Client: My target is a bacterial anti-sigma factor antagonist, or possibly one domain of it, and my binder is a nanobody.

Target: MFSMQLEPHGVVRLTGRLDASEADRAIDGLDAITGPVTLDCSNLEYISSAGLSVMLVTHRRLRAAGHALRLTNLQPRVRNVFTYAGLHRVLQIE

Starting nanobody: QVQLVETGGGLVQPGGSLRLSCTASGFTFSTNFMTWYRQAPGKQRELVAVILPDGDPTNYTDSVRGRFTISRDNTKNMVYLQMNSLKPEDTAVYYCNVLMGDSWGQGTQVTVSS

Modelled complex:
Amino acid sequence: MFSMQLEPHGVVRLTGRLDASEADRAIDGLDAITGPVTLDCSNLEYISSAGLSVMLVTHRRLRAAGHALRLTNLQPRVRNVFTYAGLHRVLQIE
Amino acid sequence: QVQLVETGGGLVQPGGSLRLSCTASGFTFSTNFMTWYRQAPGKQRELVAVILPDGDPTNYTDSVRGRFTISRDNTKNMVYLQMNSLKPEDTAVYYCNVLMGDSWGQGTQVTVSS
Repeated sequence: MFSMQLEPHGVVRLTGRLDASEADRAIDGLDAITGPVTLDCSNLEYISSAGLSVMLVTHRRLRAAGHALRLTNLQPRVRNVFTYAGLHRVLQIE
Repeated sequence: QVQLVETGGGLVQPGGSLRLSCTASGFTFSTNFMTWYRQAPGKQRELVAVILPDGDPTNYTDSVRGRFTISRDNTKNMVYLQMNSLKPEDTAVYYCNVLMGDSWGQGTQVTVSS
């Protein structure tokens, strides 16, 4: 189960498991946000390769528009996936 | 069903070169990070290289950086590993996979020996 909840100040809370079955819906939801985005990943429990691609696609879209994508509160196991993929050198992960 | 077929391994002398190929099916290839791993005798499988969906490499293990190059062809659902300046410690079975994937091919043996 995966959900996104839009909160004030450009924050999107991610909850559950972002995998291939959810990737298109996640992109569509994030495409609705034209300004800077902060992803609160405190409830994100799992991310697959397709889920990492959502982050990369969104990052590139926002960067082209002059806006940042920031990821916050990654749980240790999920943070390790980003590091293993090398995305800590690409994305703003706090 | 995910299927991964690795080819291109062989016996090569130190300093030599090999190019590995991987044909992938059973998933949407063009939207996934792809990886090469290797497993030497008596060791755990280790990451070698990671490539983004659009073809930019993102990570290499330190021991191969500058010598190995990962690449992909999304029109053919293929991933490649160009291995230059091979060393005996590169001897291993090499596997490709989707990053975080749990389905494995048979791998392809690379042996670097004089």

Where do they meet?

Consultant: On a mostly helical patch of the target, with hydrophobic Leu52, Leu56, Val81, Tyr84, Ala85 and Leu87 alongside polar Ser49, Ser53, Arg60 and Arg89. Numbering is sequential along each chain, not an antibody scheme. Every structure and binding effect here is a computed estimate, not a measurement.

Client: Does p.Asp54Asn/p.Thr58Val/p.Met100Leu damage the interface? In the nanobody, Asp54 forms a salt bridge with target Arg60, Thr58 hydrogen-bonds to target Ala85 and Arg89, and Met100 rests on target Val81.

Consultant: Yes, predicted binding suffers, so the start remains the working design. The mutant has no reliable placement. Losing a charge and a hydroxyl may matter, but the substitutions can't be separated.

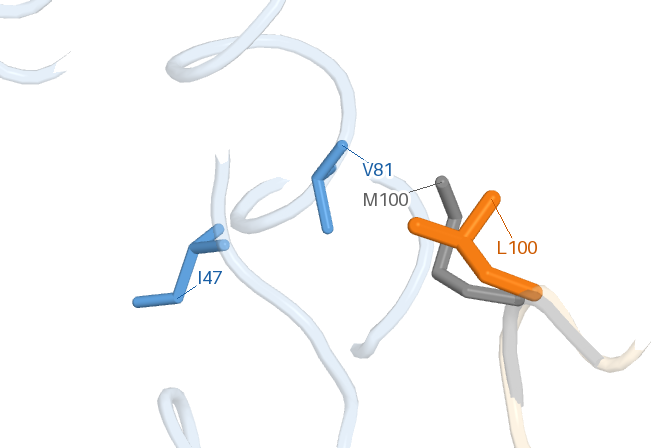
p.Met100Leu overlaid on the earlier pose, with the old side chain gray, the new one orange, and target Ile47 and Val81 blue. In every panel, a dashed line is a polar contact in that particular model; the description keeps to bonds found in a majority of the models.

Client: Is p.Phe33Leu/p.Val50Phe/p.Leu52Pro predicted to bind less well? The nanobody's Phe33 hydrogen-bonds through its backbone to target Ser49 and touches target Leu52, Ser53, Ala85 and Leu87. In CDR2, Val50 meets target Ala85, and Leu52 meets target Leu56.

Consultant: Yes, less well, by prediction, and its pose is uncertain. A bulky ring might crowd the interface, or proline might distort CDR2.

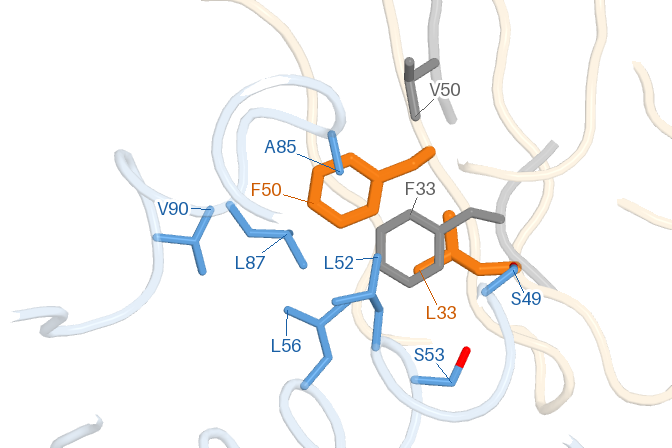
p.Phe33Leu/p.Val50Phe near target Leu52, Leu56, Ala85 and Leu87.

Client: Judge p.Asn32Glu/p.Phe33Ile/p.Pro53Asp: does predicted binding drop? Besides Phe33, it replaces Asn32 in CDR1, which hydrogen-bonds to target Ser49, and Pro53 in CDR2, which grazes target Ser53 and Leu56.

Consultant: No, predicted binding climbs, and this becomes the working design. Glu32 and Ile33 keep the bonds to target Ser49, while Ile33's packing narrows to target Leu52. Asp53 gains a salt bridge to target Arg60, binder Asp54 settles against that arginine, and binder Leu52 reaches target Leu87. The added charge pairing plausibly helps, though no substitution earns sole credit.

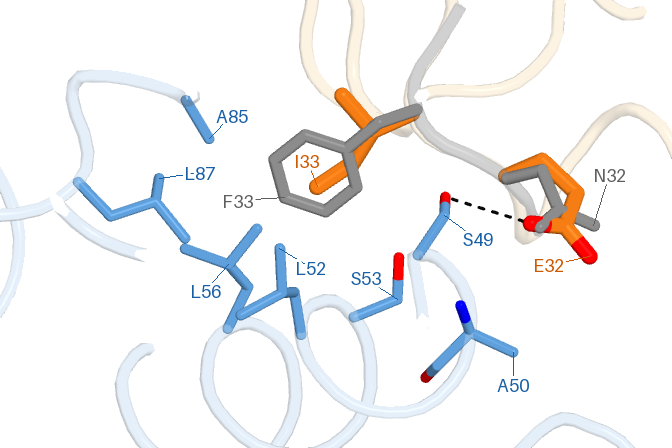
p.Asn32Glu/p.Phe33Ile beside target Ser49, Ala50, Leu52 and Ser53.

Client: I'm thinking about p.Ile33His/p.Leu52Tyr/p.Asp53Glu. Ile33 sits on target Leu52, the binder's Leu52 on target Leu56 and Leu87, and Asp53 pairs with target Arg60. Worth it?

Consultant: Probably not; binding is predicted to fall sharply, with no dependable pose. Polar rings may fit poorly among those leucines, and the longer acid is also suspect.

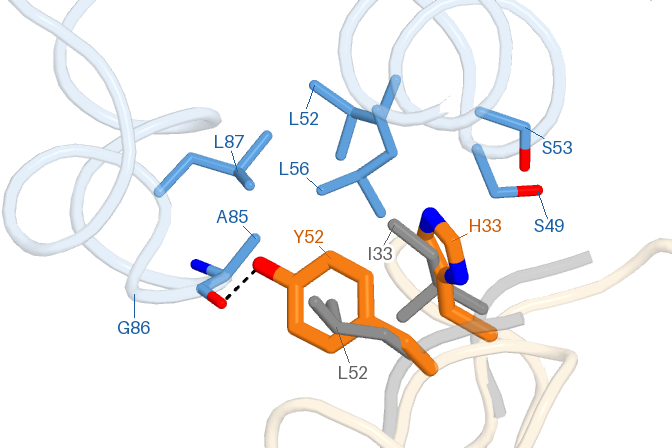
p.Ile33His/p.Leu52Tyr near target Ser49, Leu52, Leu56 and Leu87.

Client: I only have budget for improvements. Does p.Asn59Thr qualify? Asn59, in CDR2, hydrogen-bonds to the backbone of target Tyr84.

Consultant: It doesn't; predicted binding goes down. Thr59 bonds to target Arg89 instead, and binder Val50 loses touch with target Ala85. The amide's bond to the target backbone seems the more useful anchor.

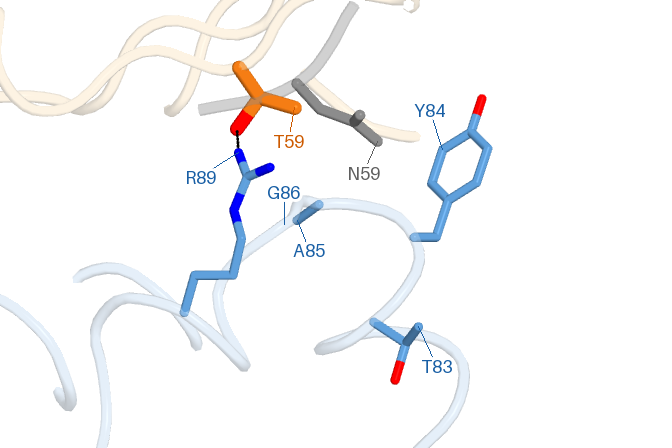
p.Asn59Thr beside target Tyr84, Ala85, Gly86 and Arg89.

Client: What is the expected outcome of p.Asp53Glu alone, at that salt bridge to target Arg60?

Consultant: Much diminished binding is expected, and the complex can't be placed with confidence. The charge is unchanged, so the extra methylene presumably spoils the fit or the loop's shape. That could suffice to explain the earlier mutant containing Glu53.

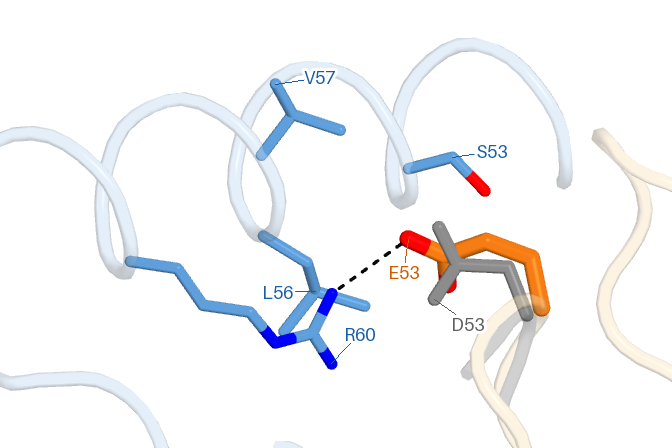
p.Asp53Glu near target Ser53, Leu56, Val57 and Arg60.

Client: Does p.Ile33Asp/p.Thr58Gly/p.Leu99Ile harm the interface? Ile33 touches target Leu52, Thr58 meets target Ala85, Gly86 and Arg89, and Leu99, in CDR3, lies against target Tyr84 and Ala85.

Consultant: Yes, computed binding suffers badly, and no trustworthy pose emerges. Burying a carboxylate beside leucine is usually costly, but the flexible glycine or reshaped Ile99 could contribute.

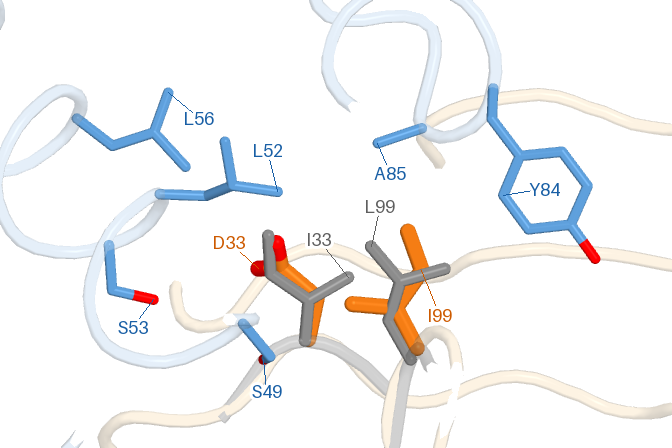
p.Ile33Asp/p.Leu99Ile overlaid on the earlier pose, near target Ser49, Leu52, Tyr84 and Ala85.

Client: Would p.Thr31Ile be expected to bind less well than the working design? Thr31, in CDR1, hydrogen-bonds through its backbone to target Ser53.

Consultant: No, it is predicted to bind better, so it carries forward. The backbone bond stays, and neighboring Glu32 now nestles against target Ala50, though framework Tyr37 loses a hydrogen bond to target Tyr84. Isoleucine may seat the loop better; its own contacts don't explain the gain.

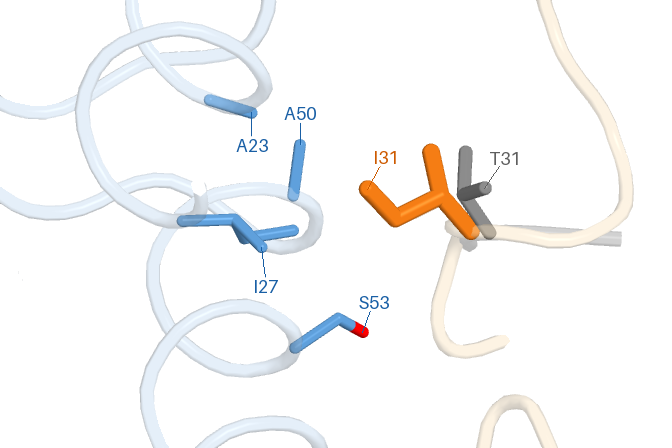
p.Thr31Ile near target Ala23, Ile27, Ala50 and Ser53.

Client: Does modelled binding drop with p.Asp56Ser/p.Leu99Tyr? Asp56, in CDR2, now has no consistent partner, and Leu99 touches target Tyr84 and Ala85.

Consultant: No, it climbs in the prediction, giving a new working design. Ser56 also lacks a partner. Tyr99 extends the packing to target Leu52 and Val81 and hydrogen-bonds to the backbones of target Val81 and Ala85, while binder Asn59 gains a bond to target Arg89. Tyrosine offers both a broad ring and a hydroxyl, but this mutant can't separate its effect from the serine's.

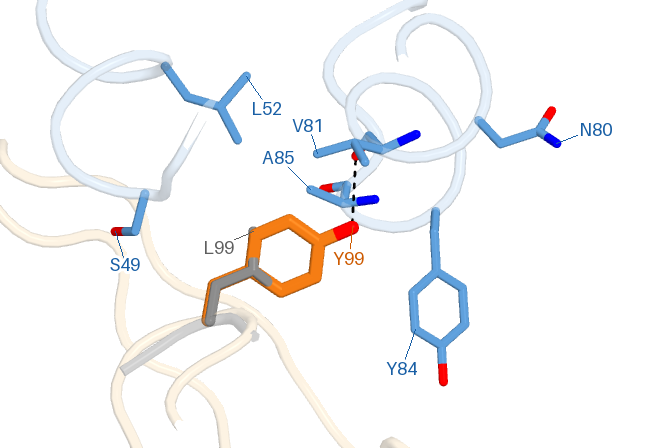
p.Leu99Tyr among target Leu52, Val81, Tyr84 and Ala85.

Client: Is p.Ile31Val/p.Ile33Leu/p.Asn59Asp worth it? The isoleucines' backbones bond to target Ser53 and Ser49, respectively, and Asn59 bonds to target Tyr84 and Arg89.

Consultant: Probably not; a steep fall is predicted, with the pose unresolved. Aspartate lacks the amide's hydrogen-bond donor, and the CDR1 swaps alter shape, so either could be responsible.

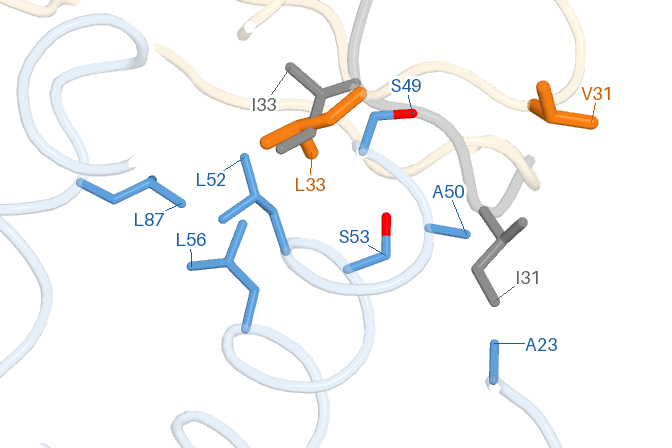
p.Ile31Val/p.Ile33Leu near target Ser49, Ala50, Leu52 and Ser53.

Client: Does p.Val50Thr/p.Tyr99Val qualify for my budget? Val50 touches target Ala85, and Tyr99 spans target Leu52, Val81, Tyr84 and Ala85.

Consultant: It doesn't; modelled binding goes far down. Thr50 only brushes target Tyr84 and Ala85. Val99 touches those two and target Ser49, but makes no backbone bonds. Binder Ile33 and Tyr37 gain some packing, yet Glu32 leaves target Ala50, and binder Arg65 approaches the like-charged target Arg89. The hydrophobic center may be poorly filled.

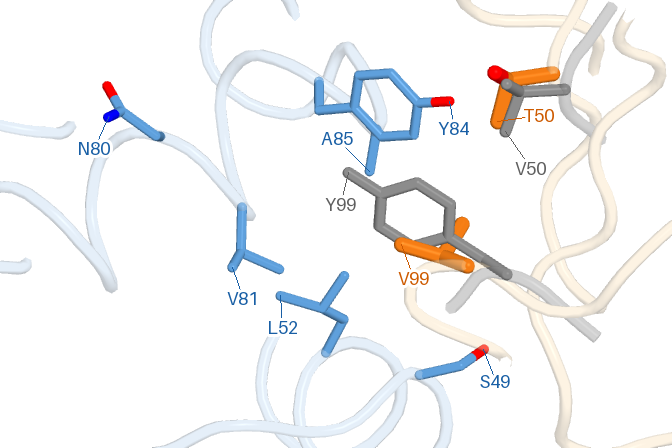
p.Val50Thr/p.Tyr99Val near target Ser49, Val81, Tyr84 and Ala85.

Client: What do you expect from p.Tyr99Ile alone, replacing that same ring and its bonds to target Val81 and Ala85?

Consultant: Greatly diminished binding is predicted. Ile99 touches target Ser49, Tyr84 and Ala85, as valine does, and binder Glu32 again leaves target Ala50. Both side chains branch at the beta carbon, which may nudge the nanobody out of position.

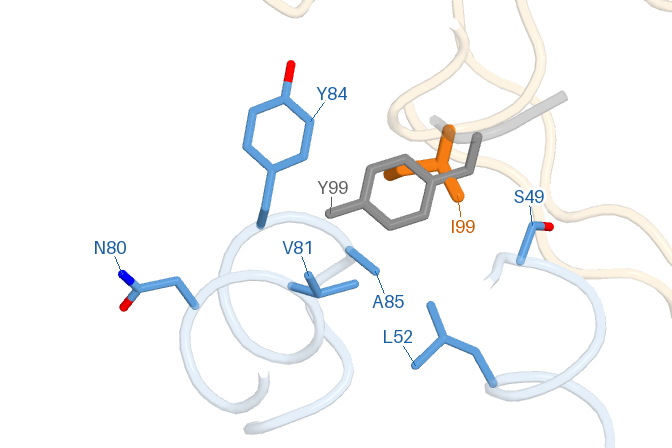
p.Tyr99Ile near target Ser49, Val81, Tyr84 and Ala85.

Client: Does p.Asn59Phe/p.Tyr99Leu damage the interface? Asn59 bonds to target Tyr84 and Arg89, and Tyr99 to target Val81 and Ala85.

Consultant: Yes, binding is expected to suffer severely. Phe59 merely skims target Ala85 and Arg89, and Leu99 retains only target Tyr84 and Ala85. Binder Tyr37 regains its bond to target Tyr84, but that apparently can't offset the losses. Neither new side chain can hydrogen-bond.

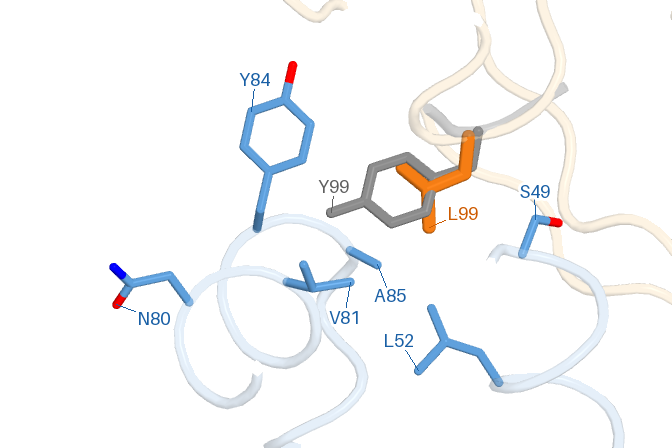
p.Tyr99Leu near target Leu52, Val81, Tyr84 and Ala85.

Client: Is p.Ile31Thr/p.Leu52Trp/p.Asp54Phe predicted to bind less well? Ile31 bonds to target Ser53, binder Leu52 touches target Leu56 and Leu87, and Asp54 pairs with target Arg60.

Consultant: Yes, far less well in the prediction, with no convincing pose. It undoes a favorable substitution, removes an acid and adds bulky rings, any of which could hurt.

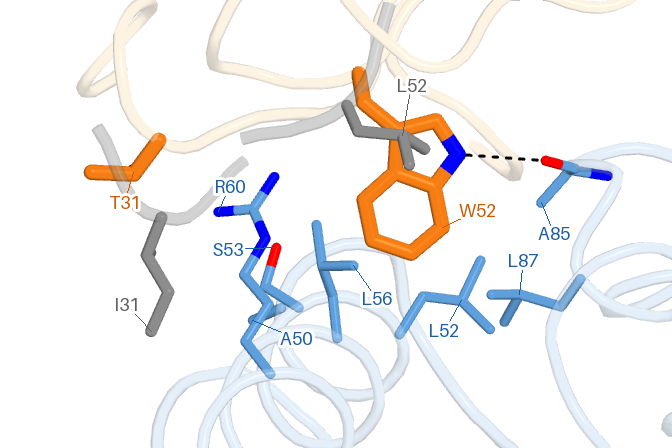
p.Ile31Thr/p.Leu52Trp near target Ser53, Leu56, Arg60 and Leu87.

Client: Judge p.Tyr99Leu alone, where the ring covers target Leu52, Val81, Tyr84 and Ala85. Does computed binding drop?

Consultant: No, predicted binding holds about steady, and the working design keeps Tyr99. Leu99 touches only target Tyr84 and Ala85, and binder Val50 loses target Ala85. So tyrosine's extra contacts seem dispensable, and its earlier gain may owe something to Ser56. This also points to Phe59 in the double mutant, and to shape as the trouble with valine and isoleucine at 99.

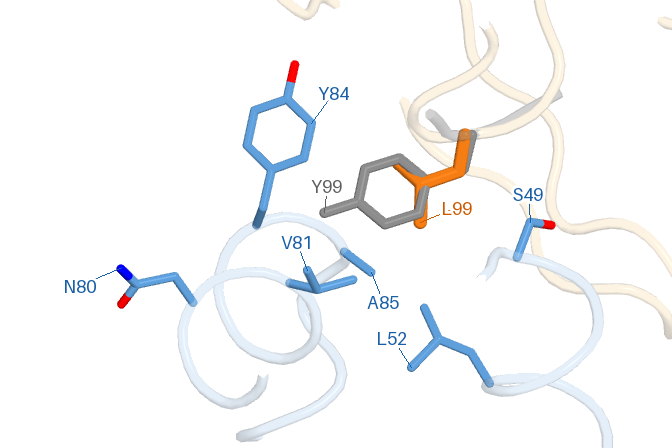
p.Tyr99Leu beside target Leu52, Val81, Tyr84 and Ala85.

Client: How about p.Leu52Ser/p.Asp54Pro/p.Asn59Thr? These CDR2 residues contact, in order, target Leu56 and Leu87, target Arg60, and target Tyr84 and Arg89. Worth it?

Consultant: Probably not; binding is predicted to plunge, and the placement is unreliable. Hydrophobic packing and a salt bridge are presumably sacrificed together, and Thr59 is already unfavorable alone.

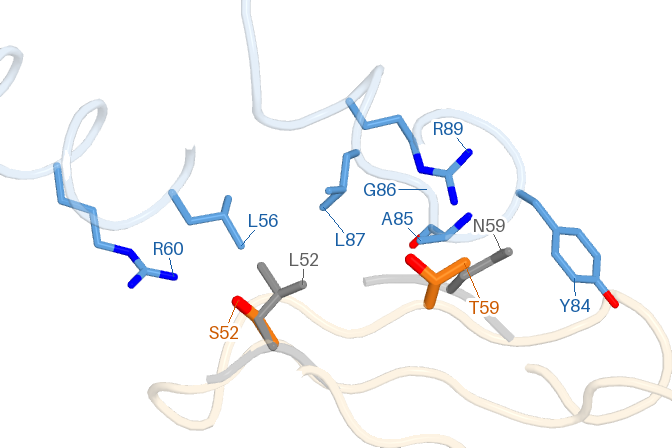
p.Leu52Ser/p.Asn59Thr overlaid on the earlier pose, near target Leu56, Tyr84, Leu87 and Arg89.

Client: Does p.Ile33Trp qualify as an improvement? Ile33 rests on target Leu52, with its backbone bonded to target Ser49.

Consultant: It doesn't; predicted binding goes down heavily, without a settled pose. The indole may simply be too large for that space.

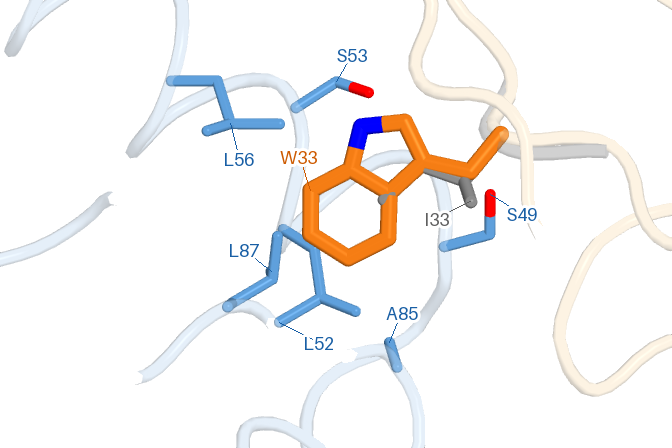
p.Ile33Trp overlaid on the earlier pose, near target Ser49, Leu52, Leu56 and Leu87.

Client: And the expected outcome of p.Ile33Val, at the same contacts with target Ser49 and Leu52?

Consultant: Much weaker binding is expected, again with an uncertain pose. Valine is just one carbon smaller, so this spot seems to need a close fit, not merely a hydrophobic residue.

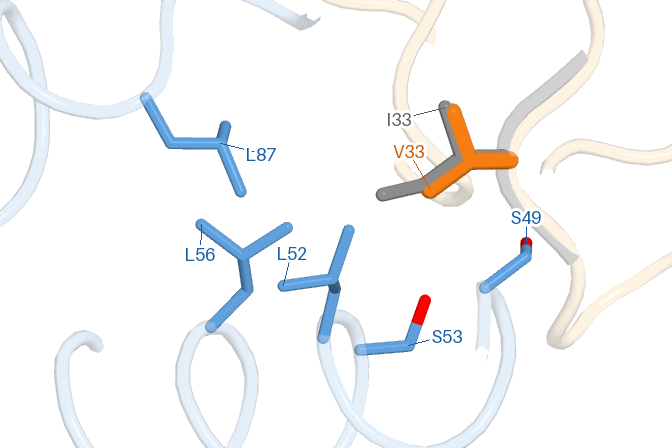
p.Ile33Val near target Ser49, Leu52, Leu56 and Leu87.

Client: Does p.Glu32Asn/p.Ile33Phe/p.Tyr99Leu damage the interface? Glu32 bonds to target Ser49 and Ala50, Ile33 touches target Leu52, and Tyr99 covers target Val81, Tyr84 and Ala85.

Consultant: Yes, modelled binding suffers greatly, and no credible pose appears. All three restore starting residues. Since Leu99 alone is tolerated, the CDR1 pair is the likelier cause, though its members can't be told apart.

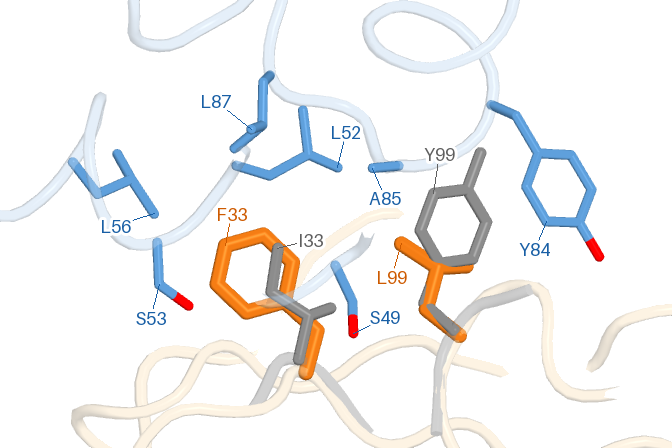
p.Ile33Phe/p.Tyr99Leu near target Ser49, Leu52, Tyr84 and Ala85.

Client: Which design comes out best overall?

Consultant: The working design, p.Thr31Ile/p.Asn32Glu/p.Phe33Ile/p.Pro53Asp/p.Asp56Ser/p.Leu99Tyr. It is predicted to bind far better than the start, with a confidently modelled interface.

Final nanobody: QVQLVETGGGLVQPGGSLRLSCTASGFTFSIEIMTWYRQAPGKQRELVAVILDDGSPTNYTDSVRGRFTISRDNTKNMVYLQMNSLKPEDTAVYYCNVYMGDSWGQGTQVTVSS

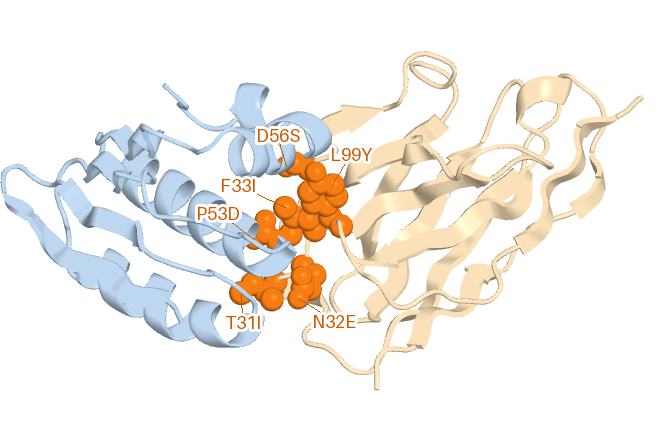
The final complex, with the target pale blue, the binder pale orange, and side chains differing from the start as orange spheres.

Client: So what does this target want from a binder?

Consultant: In CDR1, the predictions favor isoleucine over threonine at 31, Glu32 against target Ser49 and Ala50, and a closely fitting Ile33 on target Leu52. In CDR2, they favor Asp53 and Asp54 at target Arg60, and the Asn59 amide at the backbone of target Tyr84. Binder Val50 and Leu52 supply hydrophobic packing, and Thr58 a backbone bond to target Arg89, though these three, like Asp54, are only changed in combinations. In CDR3, tyrosine or leucine at 99 suits target Tyr84 and Ala85, with Met100 next to target Val81.

The predictions disfavor valine or tryptophan at 33, glutamate at 53, threonine and probably phenylalanine at 59, and beta-branched residues at 99. At these positions, even a conservative swap can cost a great deal of predicted binding.